Redesigning an antibody Fv against a COX assembly mitochondrial protein

The target is COX assembly mitochondrial protein from Zingiberales, possibly a single domain of it.

Target sequence: MGIEEGGGGASVAIPSGCGSLHRALLECHRRAGDPRQRSVLCRHLNRSLAECVVAECCPEESEAVRSLCSSAGTALKRSQCQRAQLALSVCLSSHQLPDS

Starting antibody Fv, numbered sequentially along each chain: VH: DVQLQESGPSLVKPSQTLSLTCSVTGDSITRGFWSWIRKFPGNRLEYMGYVYRDDITDYNPSLKSRISITRDTSKNQYYLDLNSVTTEDTATYYCANRIVAYWGQGTLVTVSA VL: DIVLTQSPATLSVTPGNSVSLSCRASQSVDIVVHWYQQKSHESPRLLIKYTSQSVSGIPSRFSGSGSGTDFTLSINSVETEDFGMYFCQQRQSGISTFGGGTKLEIK

Predicted complex (target, then binder):
Amino acid sequence: MGIEEGGGGASVAIPSGCGSLHRALLECHRRAGDPRQRSVLCRHLNRSLAECVVAECCPEESEAVRSLCSSAGTALKRSQCQRAQLALSVCLSSHQLPDS
Amino acid sequence: DVQLQESGPSLVKPSQTLSLTCSVTGDSITRGFWSWIRKFPGNRLEYMGYVYRDDITDYNPSLKSRISITRDTSKNQYYLDLNSVTTEDTATYYCANRIVAYWGQGTLVTVSA
Amino acid sequence: DIVLTQSPATLSVTPGNSVSLSCRASQSVDIVVHWYQQKSHESPRLLIKYTSQSVSGIPSRFSGSGSGTDFTLSINSVETEDFGMYFCQQRQSGISTFGGGTKLEIK
Repeated sequence: MGIEEGGGGASVAIPSGCGSLHRALLECHRRAGDPRQRSVLCRHLNRSLAECVVAECCPEESEAVRSLCSSAGTALKRSQCQRAQLALSVCLSSHQLPDS
Repeated sequence: DVQLQESGPSLVKPSQTLSLTCSVTGDSITRGFWSWIRKFPGNRLEYMGYVYRDDITDYNPSLKSRISITRDTSKNQYYLDLNSVTTEDTATYYCANRIVAYWGQGTLVTVSA
Repeated sequence: DIVLTQSPATLSVTPGNSVSLSCRASQSVDIVVHWYQQKSHESPRLLIKYTSQSVSGIPSRFSGSGSGTDFTLSINSVETEDFGMYFCQQRQSGISTFGGGTKLEIK
């Protein structure tokens, strides 16, 4: 999951708790010479920023997926995992911000 | 402002059940992960387990046969029951919200004959 | 069971200097490592979540880094109020576990 840089009709707002990761990613992109280098050199920062955004916007839902989807267990456990994944998807969709 | 407060006995005899209550104000326990954590003499912390919505629980394997974490959403309280205690269960017990890491003040429980 | 080993056990520092506290996991925990401070007679306080994410109300001199098995809490320009115990916690796999702690004390 990547974070789209701003622009267009829909933007992902970077939570304040993720600002330093966002600035680090932008600096990594600035230092990288071309798109191929960016996708390799900055991959960990992009992943870290995406994880930060999920954790800040949907902390309970994120923890539920992490807690309930760690086991390849029974039908009940798989159902709990699937419900947690759906809940996270719904939460992330509700945090898309319009341009203001 | 979210606050958690532990209550229960400070002295329990070996082989008895240790029962504690966590009273939560400022947030509803119908959502979130509500945990028990204890700190032994010597500053070692142990995560005991949690209760989550629909009464989903998970427990530390070292406690699995002795622990129960339950809740009463009408009172906004959740509970720890630890069966068959020994002196090794002497610790300060904390309730905590796992996600935002609010902690209660802690309550010392001594297990002694 | 994932074992978290914190080092050093005790760290003596003069206020104003910077320090780094180490937490090493016995197996990969990705980035799901949290750091807590506990002062005498107080409950633990969350300082850093998910390895490097800031927490509201925590001074910016606290920062975290690492991934996989090696994690670091950094305190830039230690203040007298920072002395106490520091714990790391993992929640990536199985039941959560804590490190044994590092005591930060005045030199």

Every structure and outcome here is computed, not measured: the comparisons rest on a model's own score for the interface.

1. Problem: H:I56, in CDR-H2, sits against the target's L68 and Q80. What happens with H:I56Q, which trades a greasy side chain for a polar one?
Solution: The variant scores far below the baseline, which stays as it was. The model does not settle on a trustworthy placement for the complex, so there are no new contacts to read. Losing a hydrophobic side chain beside the target's L68 may contribute, but the contacts cannot show it.

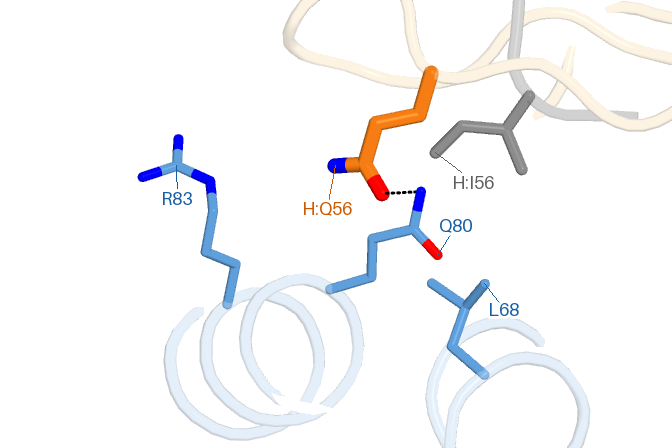
H:I56Q with the target's L68, Q80 and R83; the old side chain is gray, the new one orange and the target blue. Dashes in these pictures mark polar contacts in a single prediction; the discussion ignores those that don't recur across predictions.

2. Problem: The same H:I56Q swap now comes with L:V32Y. L:V32, in CDR-L1, rests on the target's R66. How does the pair fare?
Solution: It scores level with the baseline, which is kept. H:Q56 hydrogen-bonds to the target's Q80 but no longer reaches L68, while L:Y32 still covers R66. Glutamine suits a polar partner such as Q80, though the pair alone cannot say what each swap contributes.

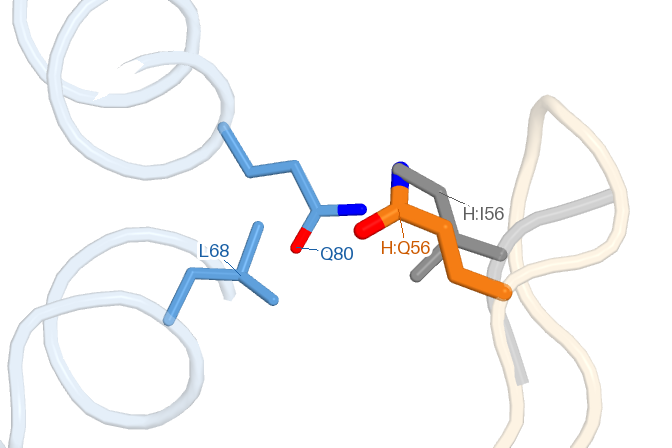
H:I56Q beside the target's L68 and Q80.

3. Problem: What does L:V32Y do alone, with H:I56 left in place? The valine's one contact is with the target's R66.
Solution: This variant outperforms the baseline in silico and replaces it, so L:Y32 is carried forward. The tyrosine keeps the R66 contact, and nearby L:Q92 gains a backbone hydrogen bond to the same residue. A likely reason is that a broad aromatic ring covers the arginine better than a small valine.

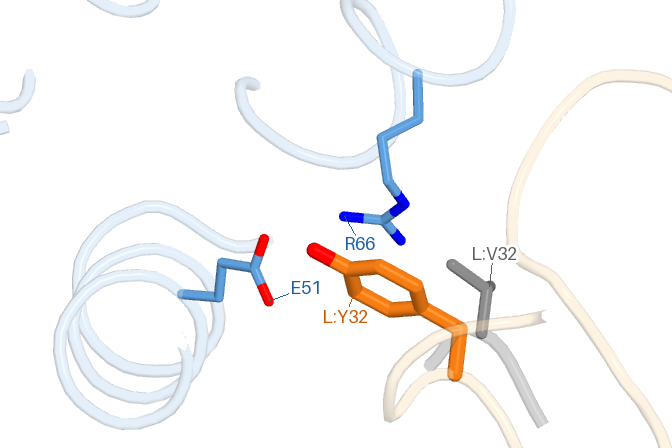
L:V32Y with the target's E51 and R66.

4. Problem: L:S52, in CDR-L2, has no steady contact with the target. Does the extra methyl group of L:S52T matter?
Solution: The swap is predicted to be harmless, with no real change in score, and the baseline keeps its serine. L:T52 only grazes the target's S20 and L21. Such slight contact fits a neutral result.

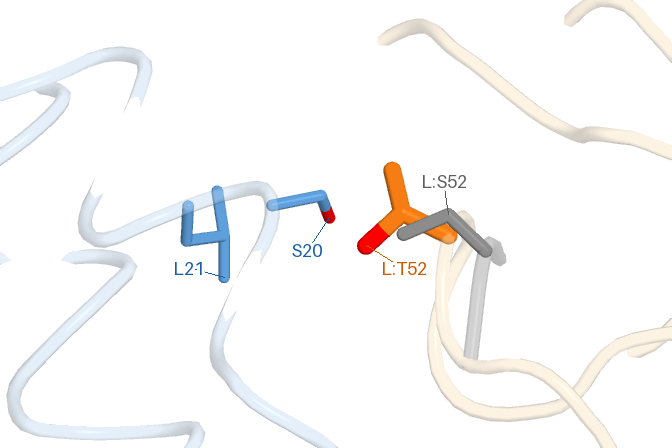
L:S52T near the target's S20 and L21.

5. Problem: L:D30, in CDR-L1, places a negative charge close to the target's E51, also negative. What does the neutral L:D30S do?
Solution: It scores above the baseline and is carried forward. L:S30 hydrogen-bonds to E51, and its neighbor L:I31 now meets the target's S48 and C52. Removing the repulsion between like charges is the probable reason.

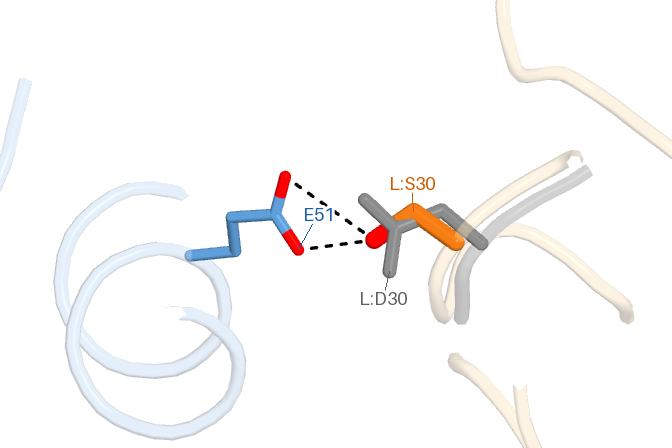
L:D30S facing the target's E51.

6. Problem: H:F33, in CDR-H1, lies against the target's E63 and A64. Can a small polar residue, H:F33S, stand in for the ring?
Solution: The swap is expected to hurt, and the baseline stands. H:S33 hydrogen-bonds to the target's E60 but gives up the contacts with E63 and A64, and H:Y52 loses its own hold on E60. The new hydrogen bonds probably do not repay the lost aromatic surface.

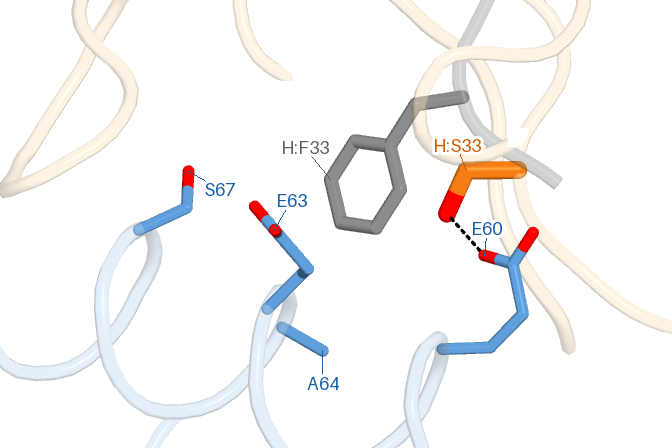
H:F33S among the target's E60, E63, A64 and S67.

7. Problem: H:G32, in CDR-H1, offers only its backbone, which hydrogen-bonds to the target's E60. Would a positive charge, H:G32R, do more there?
Solution: The variant underperforms in silico and is dropped. H:R32 does form a salt bridge with E60, but the glycine's backbone bond goes, as do H:Y52's contacts with E60. One favorable charge pair evidently isn't enough, though the contacts do not fully explain the drop.

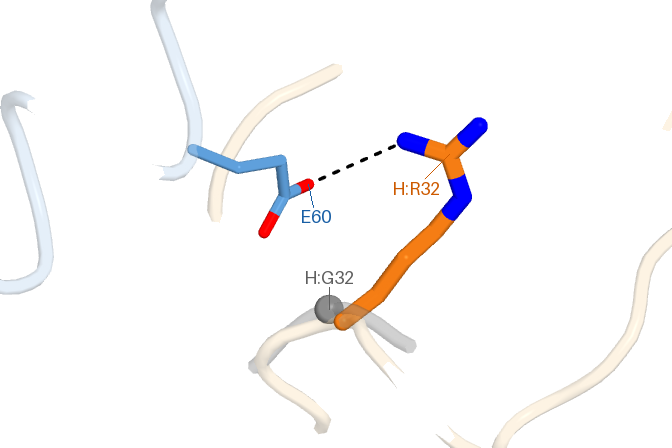
H:G32R against the target's E60.

8. Problem: H:I99, in CDR-H3, touches the target's P59 and E63, while L:S93, in CDR-L3, makes only slight contact with R66 and S70. What if they become H:I99R and L:S93Q together?
Solution: The pair is predicted to be harmless, and the baseline is unchanged. H:R99 lies along P59 and E60, and L:Q93 rests on S70. A positive charge suits this acidic stretch, which may offset the lost isoleucine, but the two effects cannot be separated.

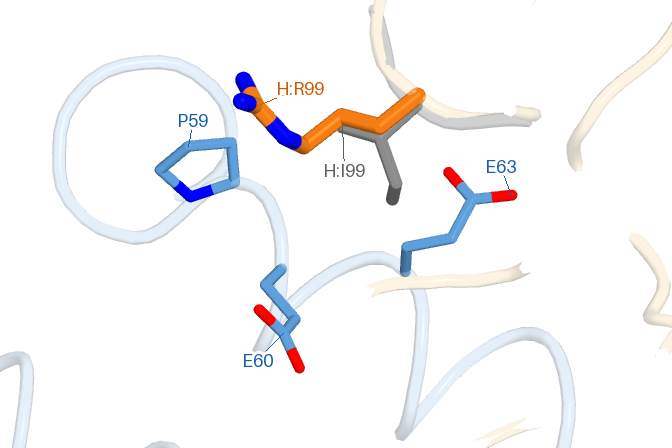
H:I99R with the target's P59, E60 and E63.

9. Problem: H:F33Y keeps the ring at the E63 and A64 contact and adds a hydroxyl. It comes with L:G94T in CDR-L3, where the glycine's backbone hydrogen-bonds to the target's S70. Does the pair hold up?
Solution: It scores below the baseline, which stays. H:Y33 hydrogen-bonds to S67 and to the backbone of A64, but its packing moves to E60; L:T94 leans on S67 and the bond to S70 is gone. Either change could be to blame, so the drop cannot be assigned.

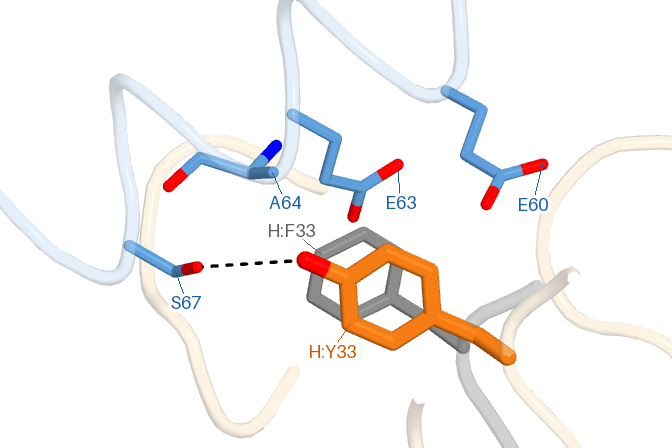
H:F33Y with the target's E60, E63, A64 and S67.

10. Problem: L:I31, in CDR-L1, nestles against the target's S48, E51 and C52. What does the smaller, polar L:I31S do?
Solution: It is predicted to be harmful, and the isoleucine remains. L:S31 keeps only a faint contact with E51, and L:Y32 loses its contact with E51 too. The likely cost is hydrophobic surface that serine cannot supply.

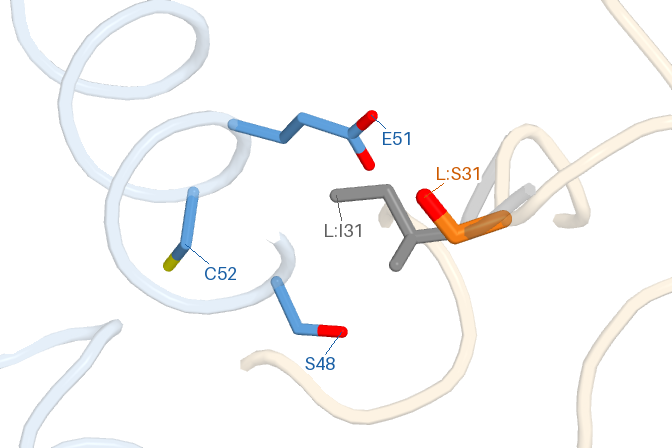
L:I31S with the target's S48, E51 and C52.

11. Problem: L:I31S returns, now with L:K49H. L:K49, a framework residue, lightly contacts the target's E56. Does the company of histidine change the picture?
Solution: This variant also falls below the baseline and is set aside. L:S31 now hydrogen-bonds to E51, while L:H49 makes the same light contact with E56 as the lysine did. Even with that bond, serine appears a poor substitute for isoleucine; the effect of L:K49H alone stays unknown.

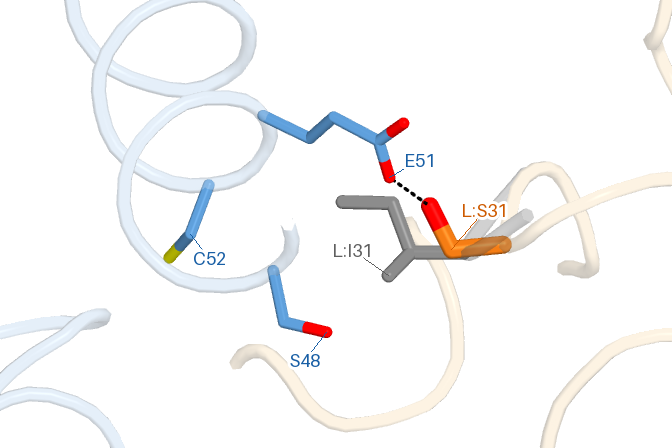
L:I31S, from the paired variant, with the target's S48, E51 and C52.

12. Problem: H:Y52, in CDR-H2, hydrogen-bonds to the target's E60 and covers A64 and L68. Could the positive charge of H:Y52K serve better beside that glutamate?
Solution: The swap scores far below the baseline, which is retained. The model offers no placement reliable enough to yield contacts. Lysine could attract E60 but lacks an aromatic ring to cover A64 and L68, which is a plausible reason for the collapse.

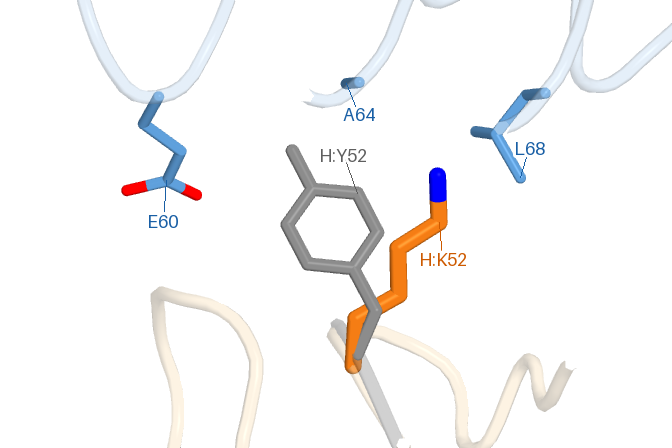
H:Y52K laid onto the earlier design's pose, near the target's E60, A64 and L68.

13. Problem: H:R53, in CDR-H2, only brushes the target's E60, and L:S52 has no steady contact. What do H:R53E and L:S52T do together?
Solution: The pair outperforms the baseline in silico, and both swaps are carried forward. L:T52 hydrogen-bonds to the backbone of G17, and H:E53 sits loosely by Q80. Nearby, H:D54 forms a salt bridge with R83 and H:I56 reaches L76, while H:Y52 and H:G32 let go of E60. L:S52T was neutral alone earlier, but H:R53E was never tried alone, so the credit stays shared.

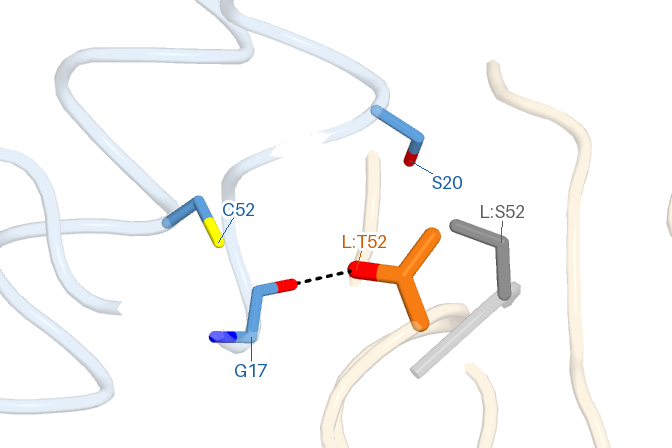
L:S52T with the target's G17, S20 and C52.

14. Problem: L:Y32 lies over the target's E51 and R66. Would an acid, L:Y32D, pair better with that arginine?
Solution: The variant scores far below the baseline, and the tyrosine stays. L:D32 does gain a salt bridge with R66, but it also sits near the negative E63, and the backbone hydrogen bonds from L:R91 and L:Q92 to R66 disappear. Repulsion from E63 and the missing ring probably outweigh the new pairing.

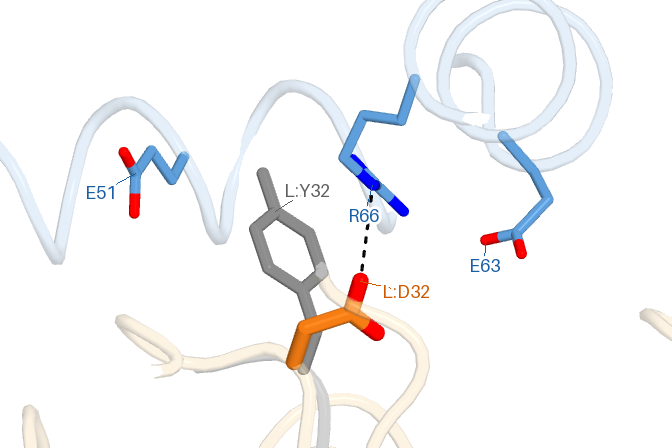
L:Y32D with the target's E51, E63 and R66.

15. Problem: L:S93 makes slight contact with the target's R66 and S70. Does a negative charge, L:S93D, find a use there?
Solution: The score hardly moves, and the baseline is kept. L:D93 rests on S70 without forming a salt bridge to R66. With no charge pair made, a neutral result is unsurprising.

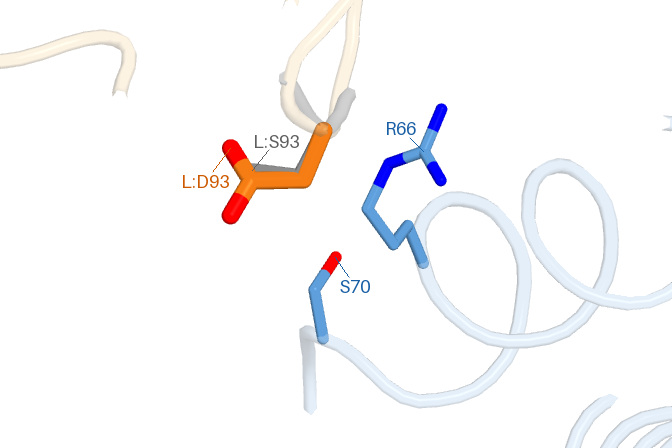
L:S93D near the target's R66 and S70.

16. Problem: L:G94 lightly meets the target's S70. What does a small side chain, L:G94S, add?
Solution: It is predicted to be harmless, and glycine remains. L:S94 settles against S67, while L:Q92 loses its backbone hydrogen bond to R66. These small changes may simply cancel.

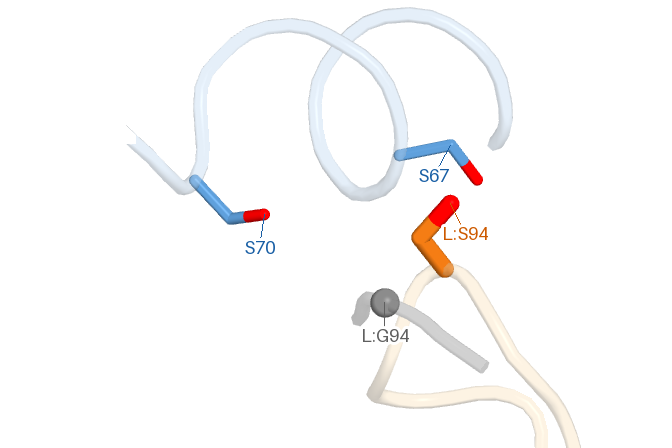
L:G94S with the target's S67 and S70.

17. Problem: H:I56 now contacts the target's L76 and Q80. How does H:I56Q fare here, paired with L:G94S?
Solution: The pair scores about even with the baseline, which is not replaced. H:Q56 lies along K77 and Q80, giving up L76, and L:S94 again meets S67. Polar neighbors may make up for the lost greasy contact in this setting.

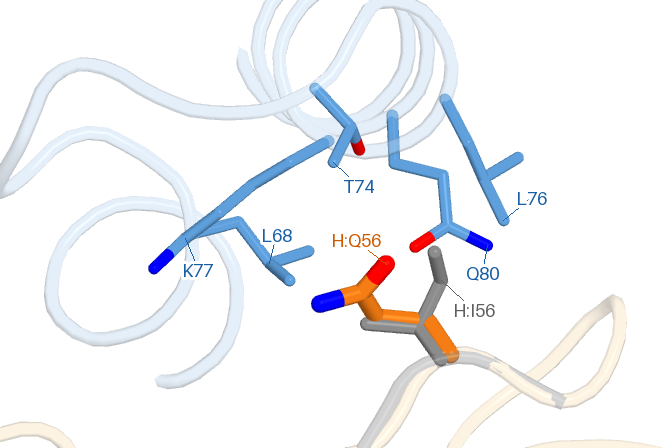
H:I56Q with the target's L68, T74, L76, K77 and Q80.

The best design overall is the one from variant 13, carrying L:V32Y, L:D30S, H:R53E and L:S52T. It scores far above the start in silico, with moderate confidence in its predicted interface.

Final design: VH: DVQLQESGPSLVKPSQTLSLTCSVTGDSITRGFWSWIRKFPGNRLEYMGYVYEDDITDYNPSLKSRISITRDTSKNQYYLDLNSVTTEDTATYYCANRIVAYWGQGTLVTVSA VL: DIVLTQSPATLSVTPGNSVSLSCRASQSVSIYVHWYQQKSHESPRLLIKYTTQSVSGIPSRFSGSGSGTDFTLSINSVETEDFGMYFCQQRQSGISTFGGGTKLEIK

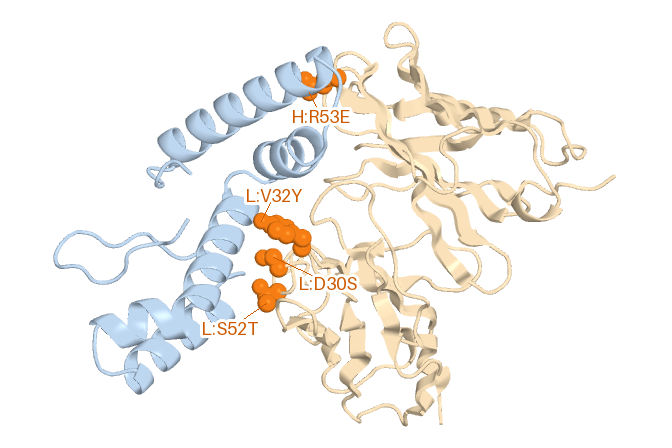
The whole final complex, with the target pale blue, the binder pale orange and the side chains that differ from the start as orange spheres.

What does this target want from a binder? Its site is rich in acids (E51, E56, E60, E63), broken up by R66, R83 and greasy spots such as A64, L68 and L76. The predictions favor an aromatic ring at L:32 over R66, a hydrophobic residue at L:31 against S48, E51 and C52, and a small neutral one at L:30 beside E51. In the heavy chain they favor phenylalanine at H:33 and tyrosine at H:52; serine at H:33 and lysine at H:52 both fare worse, while tyrosine at H:33 was tested only in a pair.

In the final model, H:R98 and L:R91 pair with E63, and H:D54 with R83. These look worth keeping, though none was varied. Isoleucine at H:56 is the safer choice, since glutamine ranges from neutral to badly harmful depending on its company. L:93 and L:94 tolerate small changes, with L:G94T unresolved.

The main thing to avoid is an acid in CDR-L1 near E51 or E63. Nor is a positive charge a cure-all: H:G32R gains its salt bridge and still scores lower. The benefit of H:R53E with L:S52T belongs to the pair until each is tested in the same setting.